The nanobody covered two neighbouring surfaces of competence protein ComGF from Lactobacillales: a helical face with both charged and nonpolar side chains, and a patch of strands and loops beside it.

Target sequence: MQQQLQRTKEKEWEVFLIQLEYELKDDYFVKVADNTLYLKSERGEEVLIQPYQTMVRKRKNGGHQPMLTDVASFTLRKEKEQIQLEVVFLNGYKRWGQWEIQTA

Starting nanobody: EVQLVESGGGTVQPGGSLRLSCEVSGTTFSILNMGWDRQAPGKQRELVATILDDGFTIYADSVKGRFAISRDKDKNTVYLEMNNLKPEDTAVYYCDVNLFDYATGLSEDSWGQGTQVTVSS

All structures and binding effects here came from computation, not measurement. Residues are numbered sequentially along each chain, not by an antibody scheme. Each variant carried substitutions in the binder and was compared with the reference, the best design so far, initially the starting nanobody.

## Variant 1: position 52

In CDR2, p.Leu52Phe replaced a leucine that lay against Val15 and Gln19 of the target helix. Predicted affinity fell sharply. No reliable binding pose emerged, perhaps because a rigid ring needed more room than the helix allowed.

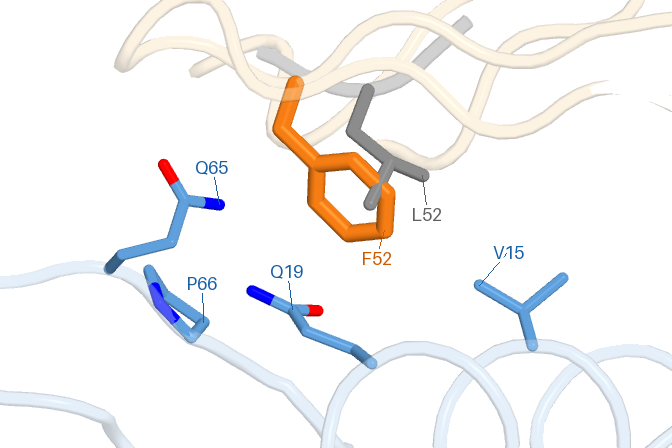
Close-up of p.Leu52Phe, with the old side chain gray, the new one orange, and target Val15, Gln19, Gln65 and Pro66 blue. Only one of the repeated predictions is pictured each time, with dashes for its possible hydrogen bonds; the discussion ignores those that don't recur across predictions.

## Variant 2: position 96

The substitution p.Asp96Pro removed a CDR3 aspartate that formed a salt bridge with target Lys11. Predicted affinity fell, and the complex could not be modelled confidently. Proline cannot pair with a positive charge, and it may also have distorted the base of the loop.

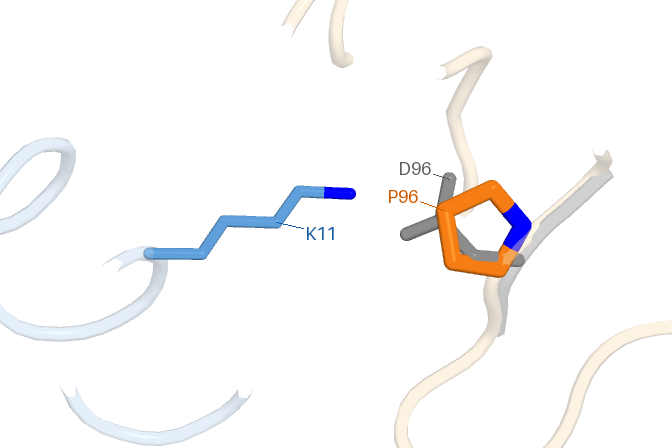
The p.Asp96Pro variant laid onto the earlier pose, with target Lys11.

## Variant 3: position 56

Binder Phe56 in CDR2 spanned Ile18, Gln19 and Tyr22 on the target helix, and p.Phe56Val shortened it. A large fall in predicted affinity followed. The pose was uncertain, but valine was probably too short to cover this largely nonpolar patch.

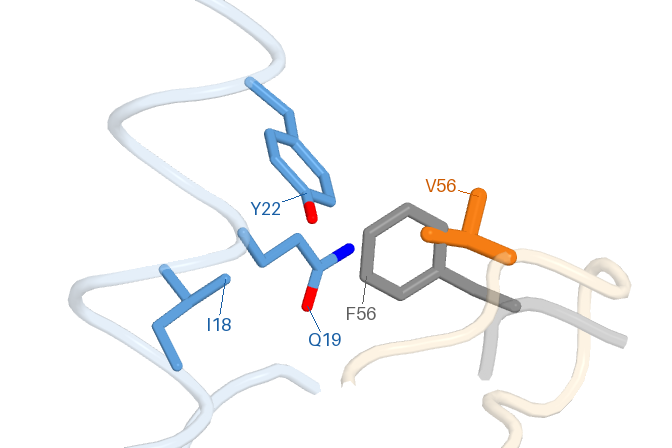
The p.Phe56Val site with target Ile18, Gln19 and Tyr22.

## Variant 4: position 56

With p.Phe56Trp, the ring lying on target Ile18, Gln19 and Tyr22 was enlarged. Predicted affinity fell, though less than with valine, and no dependable pose was found. Together, the two variants suggested a preference for a ring of phenylalanine's size.

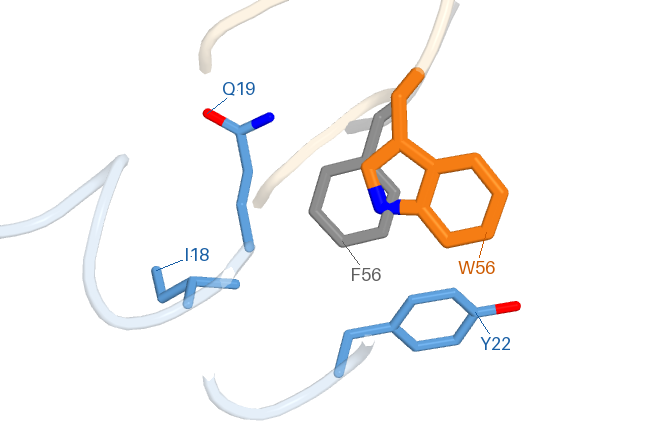
The p.Phe56Trp site with target Ile18, Gln19 and Tyr22.

## Variant 5: position 109

In CDR3, p.Asp109Asn neutralized a side chain resting on target Thr8. Predicted affinity was essentially unchanged, so the reference stayed. Asparagine kept that contact, which apparently needed no negative charge. Elsewhere, binder Asn98 gained a hydrogen bond to target Glu12, while packing on target Gln65 and backbone hydrogen bonds to target Thr54 and Asp70 were lost.

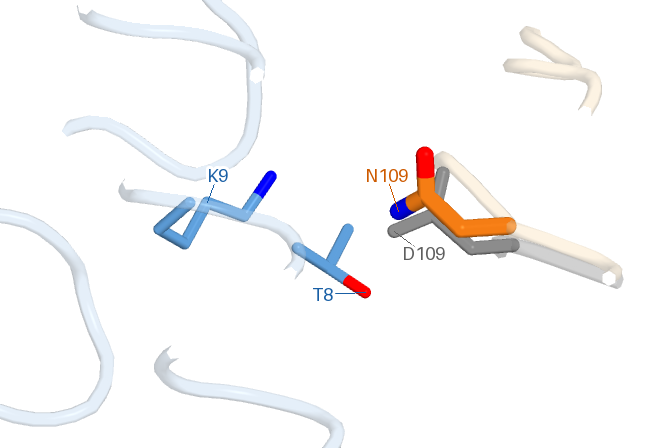
Target Thr8 and Lys9 beside p.Asp109Asn.

## Variant 6: positions 100, 104 and 105

This variant combined p.Phe100Gly, p.Thr104Ser and p.Gly105Gln in CDR3. Phe100 had covered target Met55, Pro66 and Thr69, and the other two had made backbone hydrogen bonds to target Thr54. Predicted affinity fell steeply, with no trustworthy pose. Losing the ring or glycine's backbone freedom could have been responsible, but the effects could not be separated.

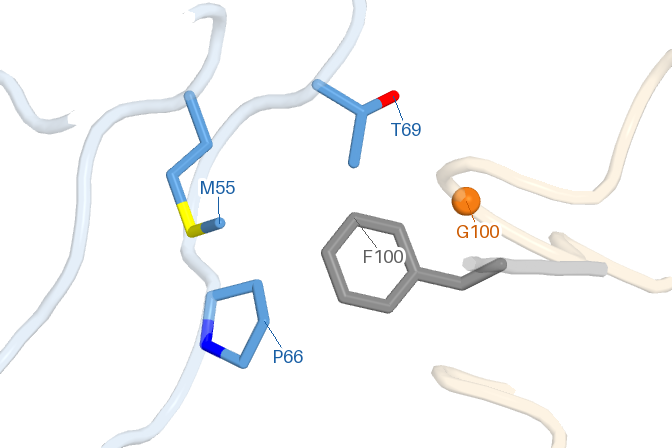
The p.Phe100Gly site, with the variant laid onto the earlier pose, and target Met55, Pro66 and Thr69.

## Variant 7: positions 32, 33 and 109

Here p.Leu32Phe and p.Asn33Tyr in CDR1 accompanied p.Asp109Arg. Leu32 had touched target Pro66, Asn33 had no steady partner, and Asp109 had touched target Thr8. Predicted affinity rose, and this variant became the reference.

Phe32 reached from target Glu12 on the helix to Pro66, Met67, Leu68 and Thr69 on a strand, while Tyr33 met target Val15. Arg109 lay against target Thr8 and hydrogen-bonded to its side chain and backbone, despite the like charge of target Lys11 nearby. Binder Asn98 and Tyr102 gained hydrogen bonds to target Glu12 and His64 respectively, although Tyr102 left target Pro66 and binder Ser107 lost its bond to target Thr69. The rings plausibly filled unused space, but this variant alone could not apportion the credit.

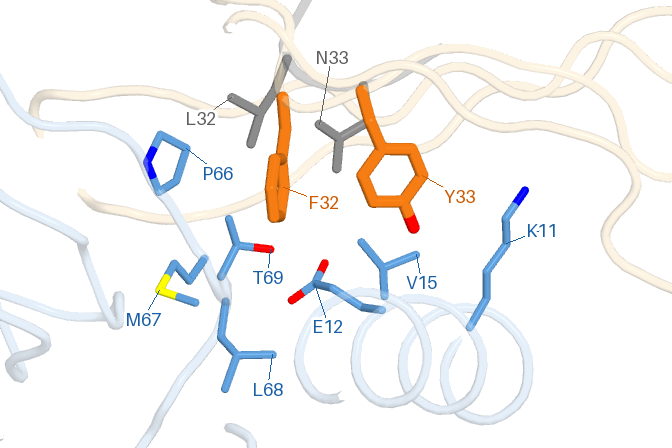
Close-up of p.Leu32Phe and p.Asn33Tyr with target Lys11, Glu12, Val15 and Pro66 through Thr69.

## Variant 8: position 33

The substitution p.Tyr33His altered the ring lying against target Val15. Predicted affinity fell. Histidine still touched Val15, but binder Asp37 no longer packed against target Lys11. A smaller, more polar ring may have filled this space less well.

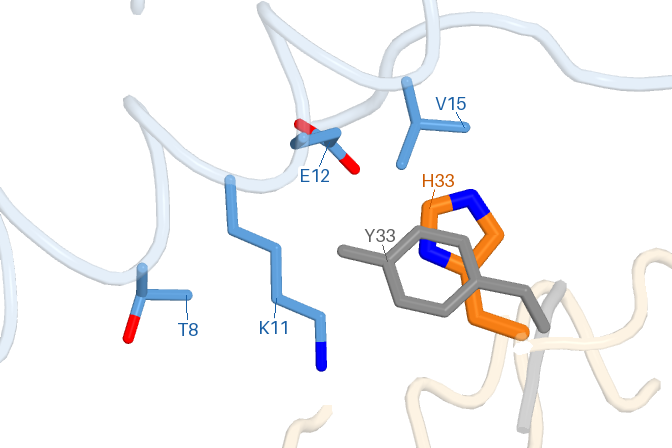
Target Thr8, Lys11, Glu12 and Val15 around p.Tyr33His.

## Variant 9: positions 33, 56 and 105

This variant carried p.Tyr33His, p.Phe56Val and p.Gly105Asn. Tyr33 had touched target Val15, Phe56 had covered target Ile18, Gln19 and Tyr22, and the Gly105 backbone had bonded to target Thr54 and Asp70. The result was a fall in predicted affinity.

His33 kept its contact, Val56 only grazed Tyr22, and Asn105 bonded to target Gln53 instead. Binder Phe32 also lost target Glu12, Met67 and Leu68. Reduced packing was a likely cause, though no single substitution could be blamed.

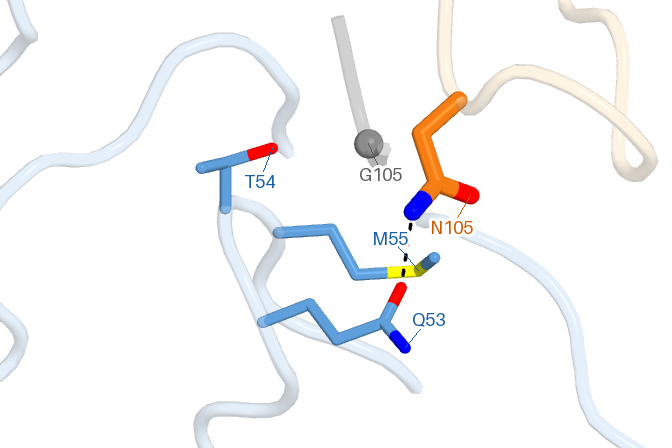
The p.Gly105Asn site with target Gln53, Thr54 and Met55.

## Variant 10: position 102

In CDR3, p.Tyr102Asp replaced a tyrosine that leaned on target His64 and hydrogen-bonded to its backbone. Predicted affinity rose, and the substitution was carried forward. Asp102 bonded to the His64 side chain, and binder Thr104 gained a backbone-to-backbone hydrogen bond with target Thr54. A short carboxylate suits a histidine partner and may have let the loop settle closer.

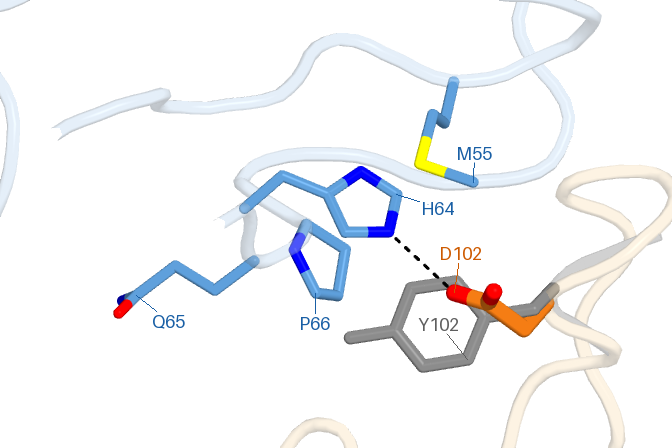
Close-up of p.Tyr102Asp with target Met55, His64, Gln65 and Pro66.

## Variant 11: position 58

The CDR2 substitution p.Ile58Phe enlarged a side chain nestled against target Val15 and Ile18. Predicted affinity fell. Phenylalanine touched both residues, but binder Phe56 lost contact with target Gln19, suggesting that the extra bulk had displaced its neighbour.

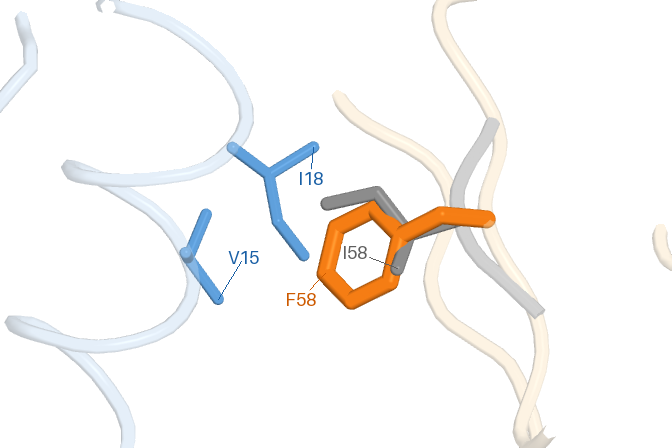
Target Val15 and Ile18 beside p.Ile58Phe.

## Variant 12: position 109

With p.Arg109Asp, the starting residue replaced an arginine that touched target Thr8 and bonded to its backbone, close to target Lys11. The reversal brought a fall in predicted affinity. Aspartate touched Thr8 without the hydrogen bond, and binder Tyr33 lost target Val15. Since aspartate and asparagine had behaved alike, arginine's reach probably mattered more than charge.

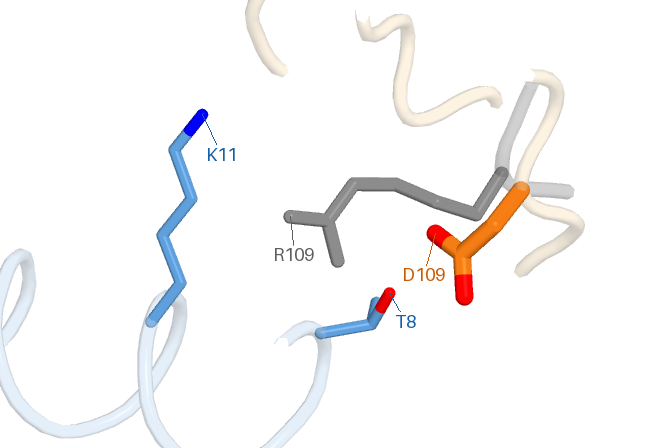
The p.Arg109Asp site with target Thr8 and Lys11.

## Variant 13: position 98

Binder Asn98 in CDR3 hydrogen-bonded to target Glu12, and p.Asn98Leu made it nonpolar. Predicted affinity fell. Leucine lay against Glu12 but could not bond to it, and a few contacts gained elsewhere did not compensate. Covering a carboxylate without offering it a polar partner was probably costly.

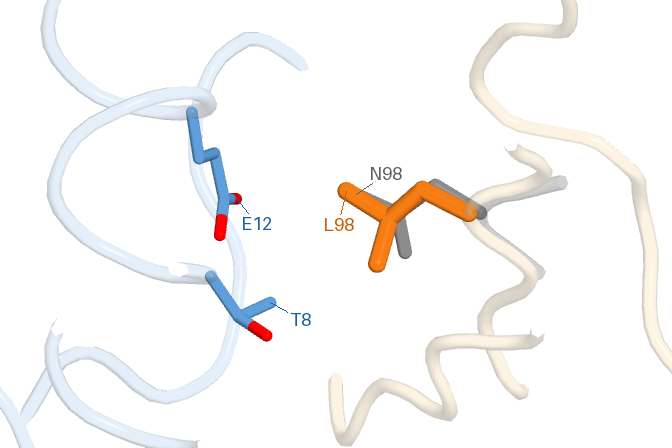
Close-up of p.Asn98Leu with target Thr8 and Glu12.

## Variant 14: position 103

In CDR3, p.Ala103Pro replaced an alanine whose backbone hydrogen-bonded to target Gln53. Predicted affinity rose, making this the reference. Proline lost that bond and only brushed target Tyr52, Gln53 and Met55, so the contacts did not explain the gain. Its ring may have stiffened the loop in a shape suited to binding.

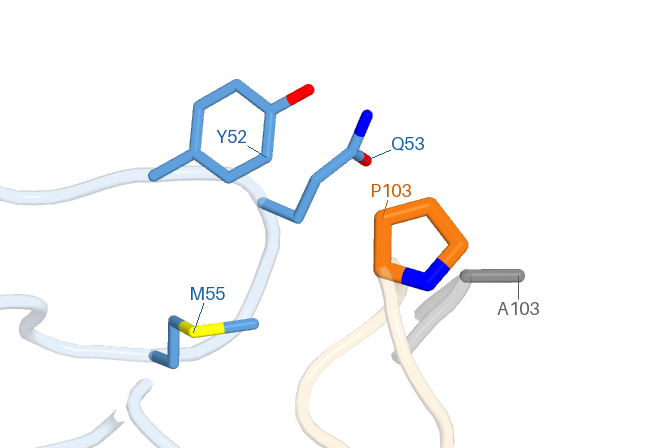
Target Tyr52, Gln53 and Met55 around p.Ala103Pro.

## Variant 15: positions 54, 58 and 106

The substitutions p.Asp54Leu, p.Ile58Leu and p.Leu106His came together. Asp54 had touched and hydrogen-bonded to target Gln65, Ile58 had met target Val15 and Ile18, and Leu106 had held target Thr54 through packing and a backbone hydrogen bond. Predicted affinity fell a long way, and the binder could not be placed reliably. Disturbing CDR2 and CDR3 together may have loosened both surfaces, but the individual effects remained unknown.

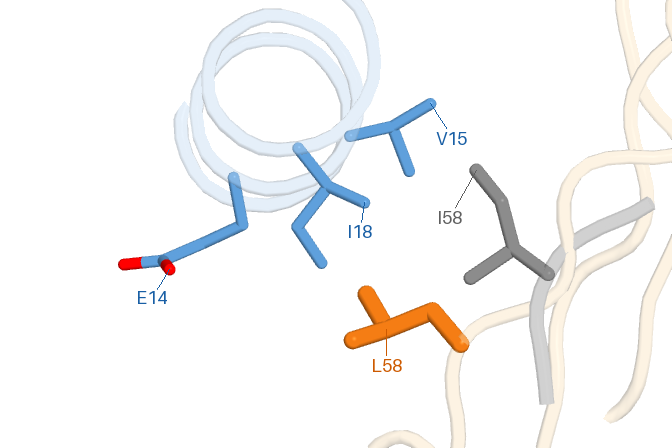
The p.Ile58Leu site with target Glu14, Val15 and Ile18.

## Variant 16: positions 32, 52 and 100

This variant combined p.Phe32Met, p.Leu52Gln and p.Phe100Arg. Phe32 had bridged target Glu12 and Pro66 through Thr69, Leu52 had touched target Gln19, and Phe100 had covered target Met55 and Pro66. There was a large fall in predicted affinity, and no convincing pose. Removing both rings around Pro66 while adding a charge was a plausible cause, though not an isolated one.

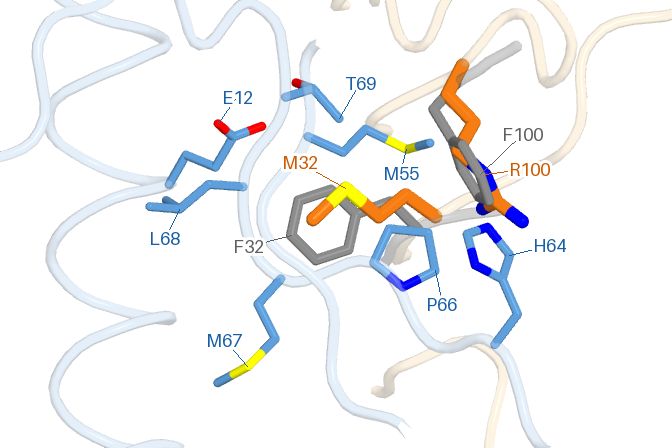
Close-up of p.Phe32Met and p.Phe100Arg with target Glu12, Met55, His64 and Pro66 through Thr69.

## Variant 17: position 107

The CDR3 substitution p.Ser107Asp replaced a serine that rested on target Thr69 and bonded to target Asp70 through both side chain and backbone. Predicted affinity fell sharply. The pose was uncertain, but exchanging a hydroxyl donor for a carboxylate probably created repulsion with Asp70.

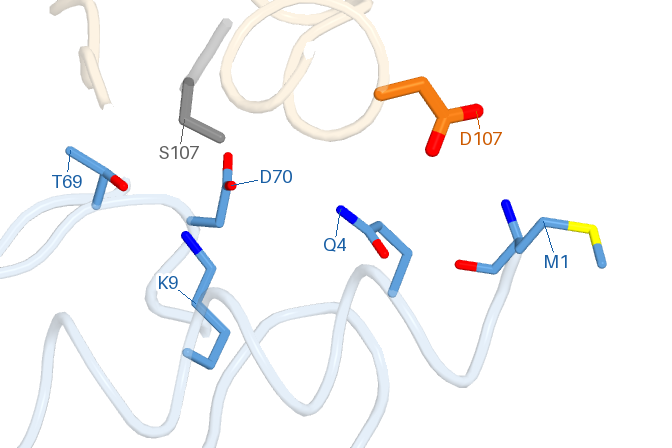
The p.Ser107Asp variant laid onto the earlier pose, with target Met1, Gln4, Lys9, Thr69 and Asp70.

## Variant 18: position 33

With p.Tyr33Trp, a larger ring replaced the tyrosine that by now lay against target Lys11 and Val15. Predicted affinity fell. Tryptophan kept both contacts, but binder Asn98 lost its hydrogen bond to target Glu12. Given the histidine result, tyrosine seemed to fill the space without disturbing its neighbours.

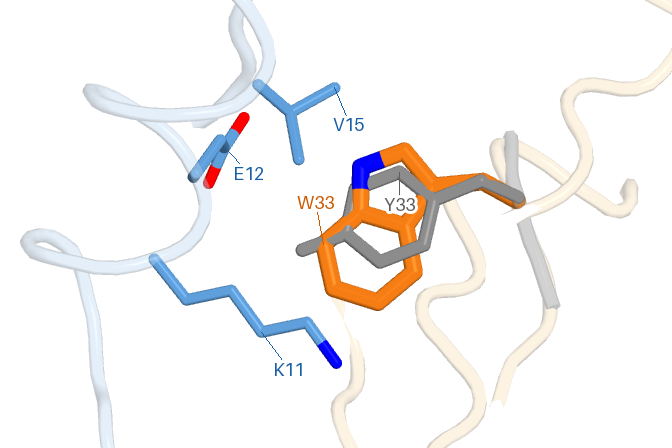
Target Lys11, Glu12 and Val15 beside p.Tyr33Trp.

## The resulting design

The best design was variant 14, carrying p.Leu32Phe, p.Asn33Tyr, p.Tyr102Asp, p.Ala103Pro and p.Asp109Arg. Its predicted affinity was far above that of the start, and its interface was modelled with moderate confidence.

Final nanobody: EVQLVESGGGTVQPGGSLRLSCEVSGTTFSIFYMGWDRQAPGKQRELVATILDDGFTIYADSVKGRFAISRDKDKNTVYLEMNNLKPEDTAVYYCDVNLFDDPTGLSERSWGQGTQVTVSS

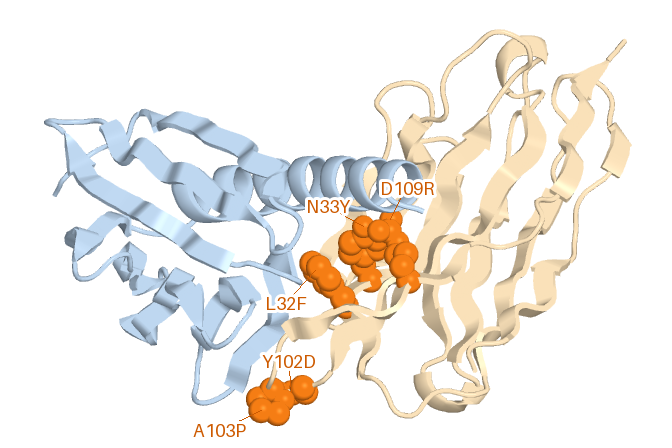
The whole final complex, with the target pale blue, the binder pale orange, and side chains that differ from the start as orange spheres.

## What the predictions favored

Against the target helix, the predictions favored closely sized side chains: binder Tyr33 on Lys11 and Val15, Leu52 on Gln19, Ile58 on Val15 and Ile18, and Phe56 across Ile18, Gln19 and Tyr22. The helix's polar groups were best met by polar partners, with binder Asp96 and the untested Asp37 pairing with Lys11, Asn98 bonding to Glu12, and a long Arg109 reaching Thr8.

Over the strands and loops, the favored design placed aromatic Phe32 and Phe100 around target Pro66, although neither was varied alone. Its CDR3 offered a short acceptor at 102 for target His64, proline at 103, backbone hydrogen bonds from 104 through 106 to target Thr54, and a small donor at 107 for target Asp70.

The predictions argued against extra bulk at binder positions 33, 52, 56 and 58, smaller residues at 33 and 56, proline at 96, a nonpolar residue at 98, and a negative charge facing target Asp70.